The binder covers a patch of β-strands and adjoining loops on a sugar ABC transporter permease from Cyanobacteriota, a surface where leucine, valine and proline side chains lie among charged ones. The target chain shown may be a single domain of the protein, and the binder is a nanobody (VHH).

Target sequence: MFTASTVRLTIALVDSELDDEEKDQAVRQLLTEFQELDEVERAERVLDPAPPEGNKALGGFLVNLLLLEVNQANIKRLFGFVGDRLSGKPIELEVEANGKKLKVKASSQEELAAAIKAAQEFVAV

Starting nanobody: QVQLQESGGGLVQAGGSLRLSCAASERIDSFVGVGWYRQAPGKEREFVATILLLDITRYADSVKGRFTISRDNAKNTVYLQMNSLKPEDTAVYYCAAHVNALRAEPDYWGQGTQVTVSS

Every structure and effect described here comes from a computed prediction of the complex, not from measurement. Numbering runs sequentially along each chain and follows no antibody scheme.

At the outset, CDR1 meets target R8, E96, G99 and K101. CDR2 reaches from target D48 and P49 across L65, L67 and T10 to K103, and CDR3 lies along target E44, V46 and L47. Each candidate is built on the incumbent, the best design so far, and compared with it. Replacements always refer to the binder.

## Candidate 1: E105->D

E105->D shortens a CDR3 side chain that has no lasting contact with the target. With this replacement, the modelled complex stays about as stable as before, and the incumbent stands. D105 also makes no lasting contact, which probably explains the indifference. Binder T50 leaves target P49 at no evident cost.

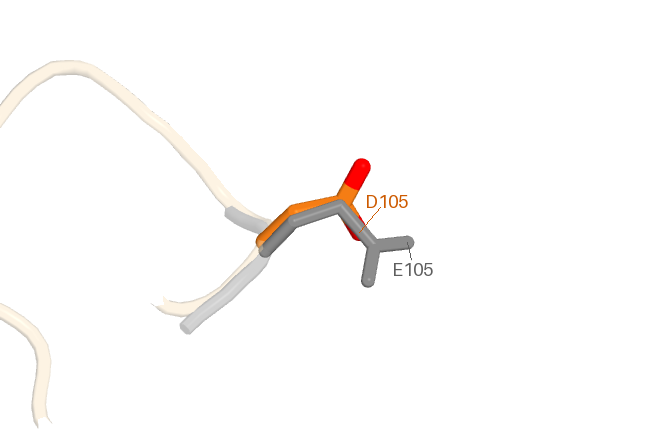
The E105->D site, with the old side chain gray and the new one orange; target residues, blue in close-ups, are too distant to be drawn here. Each close-up shows one of several predicted models, with close polar atoms joined by dashes; the description keeps to bonds found in a majority of the models.

## Candidate 2: R27->Y

R27->Y replaces a CDR1 arginine that forms a salt bridge with target E96 and rests on target G99, hydrogen bonding to its backbone. One would expect this variant to bind about as tightly as the incumbent, which is retained. Y27 keeps only the packing against G99, and binder T50 loses target P49. The arginine's polar contacts appear dispensable, perhaps because water competes well for them.

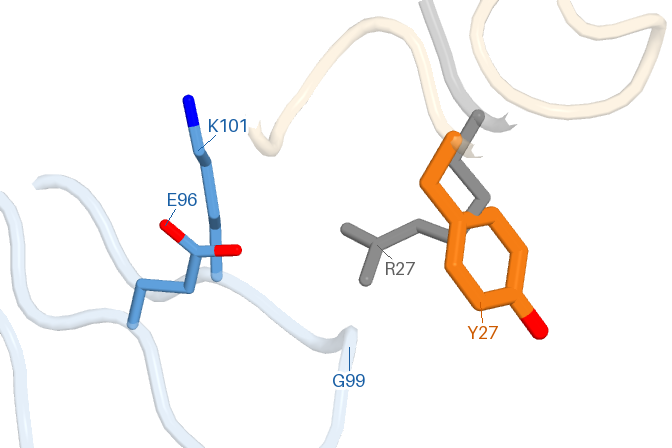
R27->Y beside target E96, G99 and K101.

## Candidate 3: L102->G

L102->G removes the CDR3 side chain that lies against target E44. This variant is predicted to bind about as tightly as the incumbent and is not adopted. G102 only grazes target E44 and L47, while binder L52 loses target P49. The leucine's packing seems to add little in this setting.

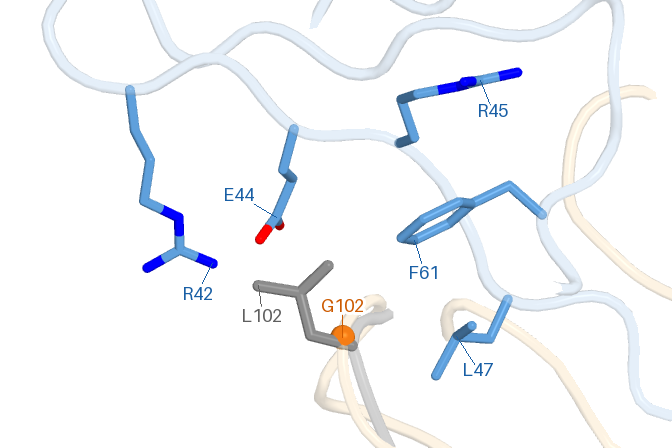
L102->G with target R42, E44, R45, L47 and F61.

## Candidate 4: R103->Y

R103->Y puts an aromatic ring at a CDR3 position that just brushes target L47. Owing to this replacement, the modelled complex weakens, so R103 stays. The tyrosine is equally marginal against L47, and the differences lie in CDR2. Binder R58 gains target P49, but binder L52 loses target L62 and binder D55 loses its salt bridge to target K103. The cost may therefore be indirect, arising from a shift in how the nanobody sits.

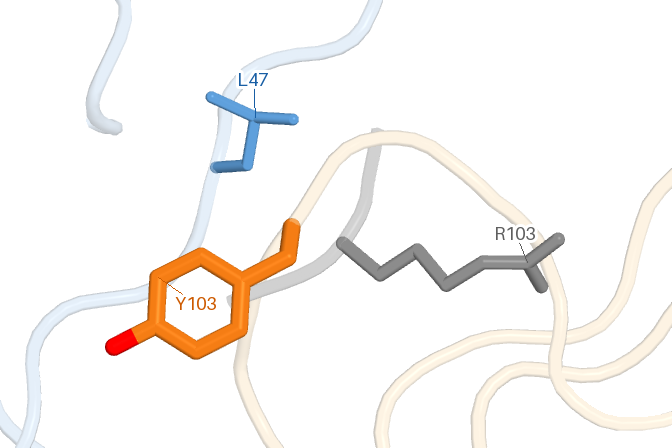
R103->Y near target L47.

## Candidate 5: S30->R

S30->R lengthens a CDR1 residue whose backbone hydrogen bonds to target R8. One would expect much the same affinity as for the incumbent, which remains in place. R30 keeps that bond and adds nothing, plausibly because a main-chain contact depends little on the side chain. Binder F47 and T50 both slip off target P49 without apparent penalty.

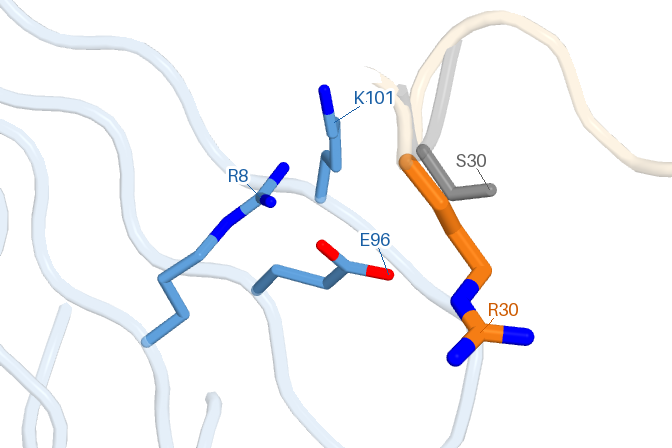
S30->R with target R8, E96 and K101.

## Candidate 6: D29->F

D29->F exchanges a CDR1 aspartate, which lies against target K101 and hydrogen bonds to it through the binder backbone, for an aromatic residue. This variant is predicted to bind more tightly and becomes the incumbent.

F29 nestles against target E96, G99, K100 and K101, and its backbone now bonds to target R8. Binder S30 gains a hydrogen bond to target E96, and the backbone of binder L54 gains one to target E94. The salt bridge from binder R27 to E96 disappears, as does the contact of binder F47 with target P49. The ring probably covers the glycine and the aliphatic stems of the charged side chains better than a small carboxylate can, and the new hydrogen bonds may also help.

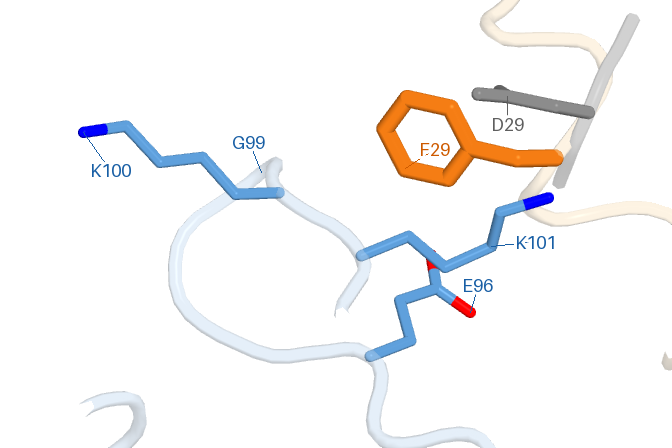
D29->F with target E96, G99, K100 and K101.

## Candidate 7: V32->I and V99->A

V32->I enlarges a CDR1 residue in faint contact with target V46, while V99->A trims a CDR3 residue with no persistent target contact. Owing to the pair, the modelled complex strengthens, and both replacements are carried forward. I32 lightly touches target R8, V46 and L67, whereas A99 still has no steady partner. Slightly fuller packing or a better-seated CDR3 could be responsible, but these contacts explain little, and neither replacement can be credited alone.

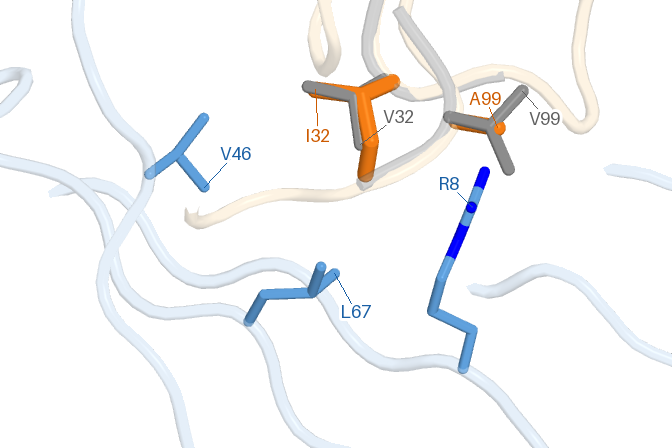
V32->I and V99->A with target R8, V46 and L67.

## Candidate 8: H98->R

H98->R alters a CDR3 residue that only skims target P49. One would expect this variant to bind more tightly than the incumbent, and it takes over that role. R98 hydrogen bonds to the backbone of target L47. Binder R58 settles onto target P49 and A50, although binder F47 loses A50 and binder L52 loses target L62. Arginine's length likely lets it reach a backbone carbonyl that histidine cannot, helping to anchor this target loop.

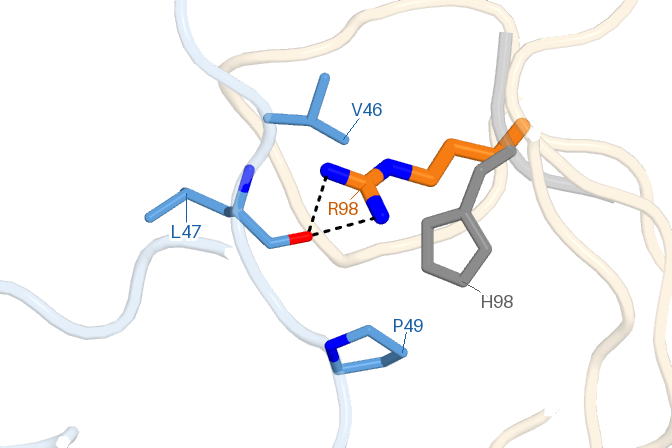
H98->R beside target V46, L47 and P49.

## Candidate 9: L53->E

L53->E introduces a charge where a CDR2 leucine rests on target T10 and L67. This variant is predicted to bind less tightly than the incumbent and is set aside. E53 keeps both contacts and forms salt bridges with target R8 and K101, but it also sits close to the like charge of target E94. That repulsion, with the cost of stripping water from a carboxylate, may outweigh the bridges. Among the shifts elsewhere, binder L52 loses target P49 and binder R58 loses target A50.

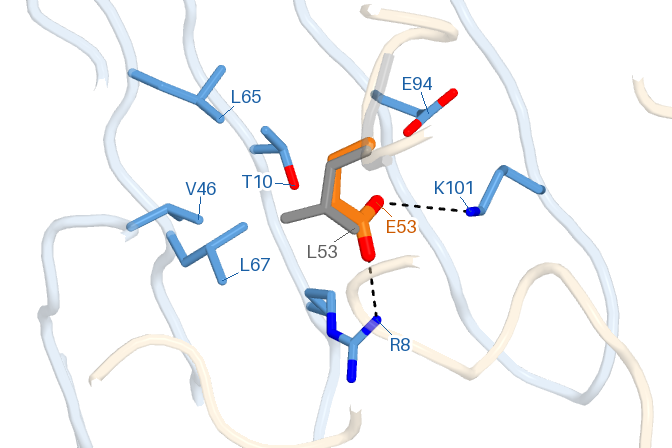
L53->E among target R8, T10, L67, E94 and K101.

## Candidate 10: I32->Y

I32->Y places a large ring where isoleucine lightly touches target R8, V46 and L67. Owing to this replacement, the modelled complex weakens greatly, and I32 is kept. Y32 presses on target L67 and hydrogen bonds to target R42. Some packing is gained elsewhere, but binder R58 loses target P49 and binder L102 loses target E44. The contacts alone do not explain so large a drop; the ring may be too bulky for a space that accepts valine or isoleucine.

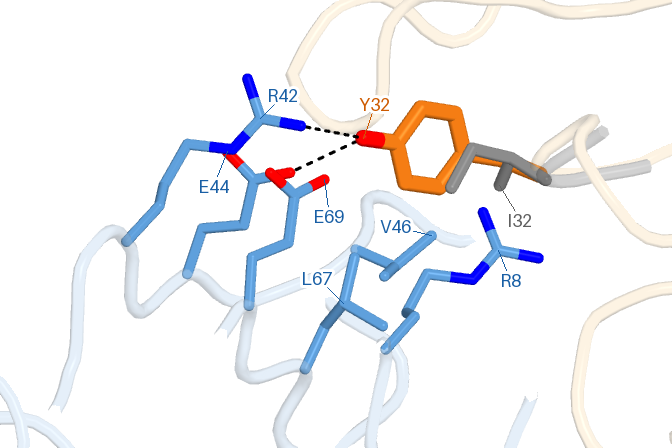
I32->Y with target R8, R42, E44, V46, L67 and E69.

## Candidate 11: A101->K

A101->K extends a CDR3 alanine that sits against target V46 and shares a main-chain hydrogen bond with target L47. One would expect far weaker binding than for the incumbent, so the alanine stays. The lysine preserves those contacts, lies along target E44 and L67, and forms salt bridges with target E44 and E69. However, it approaches positively charged target R42, and binder L102 loses E44. Repulsion and the crowding of a long, charged chain into a small hydrophobic site are plausible causes.

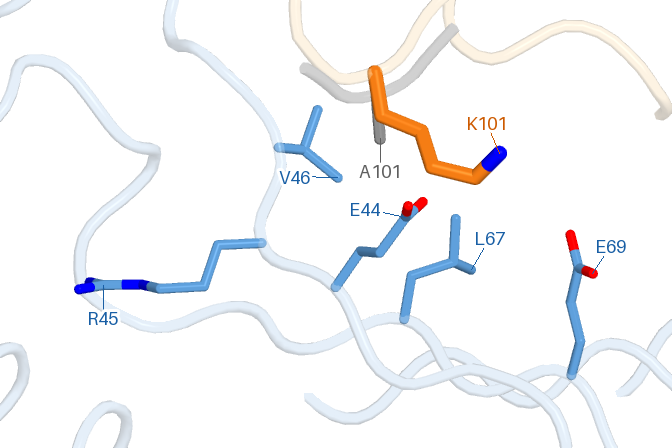
A101->K with target E44, R45, V46, L67 and E69.

## Candidate 12: L53->P and L102->G

L53->P replaces the leucine on target T10 and L67, and L102->G removes the one on target E44. This variant is predicted to bind less tightly than the incumbent, and neither replacement is kept. P53 only grazes target T10, L65 and E94, and G102 scarcely reaches target L47. Because L102->G alone is neutral in the starting design, suspicion falls on the proline, which loses packing and constrains the backbone. The incumbent has changed since then, however, so the attribution is uncertain.

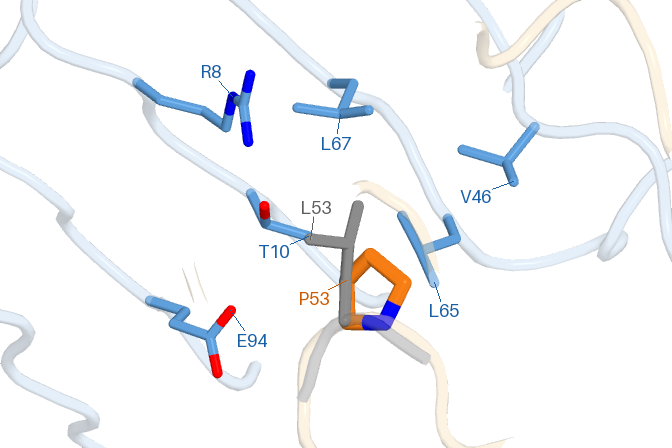
L53->P with target R8, T10, V46, L65, L67 and E94.

## Candidate 13: E105->D

E105->D recurs on the present incumbent, where the glutamate still lacks a steady target contact. With this replacement, the modelled complex holds about as well as before, and E105 stays. The aspartate gains no contact, again suggesting that the length of this acidic side chain matters little.

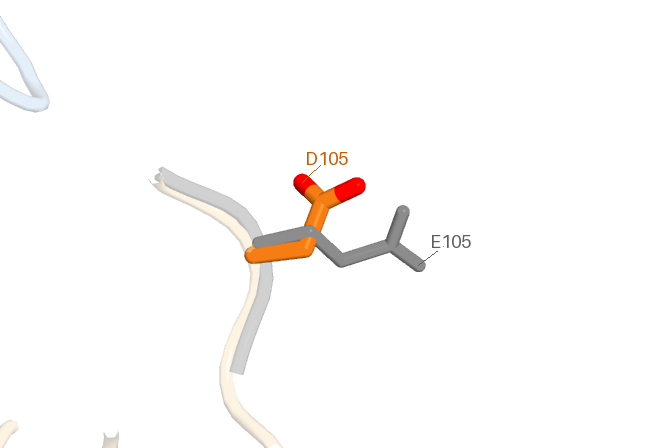
E105->D, with no target residue near enough to be drawn.

## Candidate 14: L53->V

L53->V shortens the CDR2 side chain lying on target T10 and L67. One would expect this variant to bind about as tightly as the incumbent, which is retained. V53 holds T10 but gives up L67, and binder L52 loses target P49. Taken with the glutamate and proline variants, this suggests that firm, uncharged packing on T10 matters more than reaching L67.

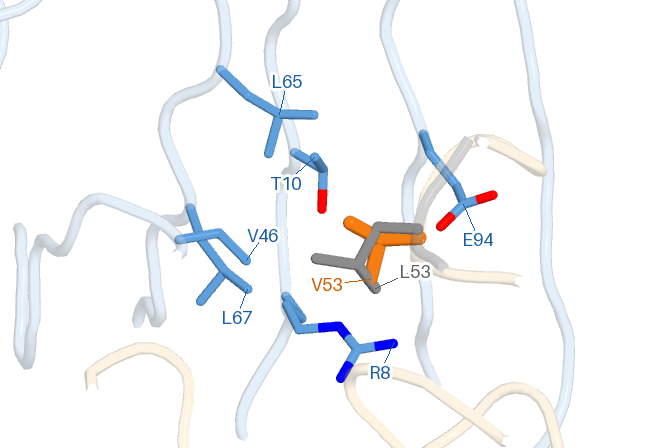
L53->V with target R8, T10, V46, L65, L67 and E94.

## Candidate 15: L102->F

L102->F enlarges the CDR3 residue that rests against target E44. This variant is predicted to bind less tightly than the incumbent and is not adopted. F102 still contacts E44, and binder F47 regains target A50, so the contacts offer no clear explanation. Since glycine is tolerated here in the starting design, rigid bulk may be harder to accommodate than a missing side chain.

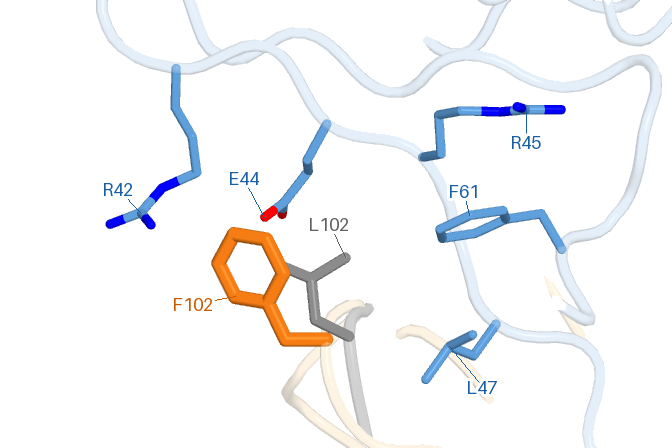
L102->F with target R42, E44, R45, L47 and F61.

## The resulting design

The best design is candidate 8, which carries D29->F, V32->I, H98->R and V99->A. It is predicted to bind far better than the starting nanobody, and its interface is modelled with confidence.

Final nanobody: QVQLQESGGGLVQAGGSLRLSCAASERIFSFIGVGWYRQAPGKEREFVATILLLDITRYADSVKGRFTISRDNAKNTVYLQMNSLKPEDTAVYYCAARANALRAEPDYWGQGTQVTVSS

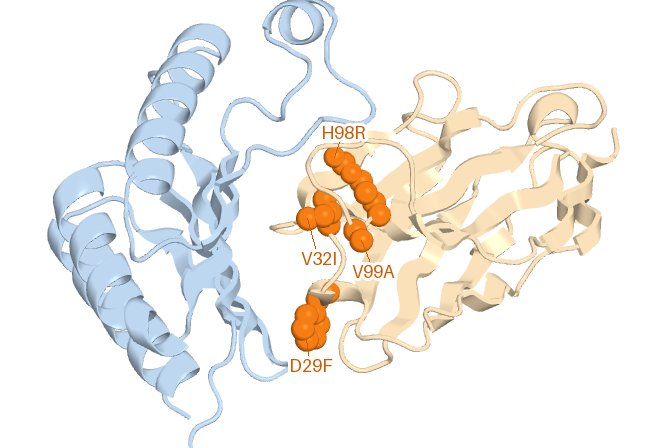
The whole final complex, with the target pale blue, the binder pale orange and the side chains that differ from the start as orange spheres.

## What the target asks of a binder

In CDR1, the predictions favor phenylalanine at binder position 29, spread over target E96 and G99 to K101, with the backbones of binder residues 29 and 30 bonded to target R8. Position 32 suits a medium aliphatic side chain, although the gain with isoleucine is seen only together with alanine at 99.

In CDR2, they favor leucine or valine at 53 against target T10. Binder L52, L54 and I56 supply further hydrophobic packing, while binder D55 and R58 pair with target K103 and D48, respectively. These neighbors carry much of the modelled interface, but alternatives to them are untested.

In CDR3, the predictions favor holding the backbone of target L47 through arginine at binder position 98 and the main chain of a small residue at 101. They disfavor tyrosine at 32 and lysine at 101 most strongly, and also glutamate at 53, phenylalanine at 102 and tyrosine at 103. On this surface of mixed charges, new salt bridges bring no predicted benefit where the added side chain also lands beside a like charge.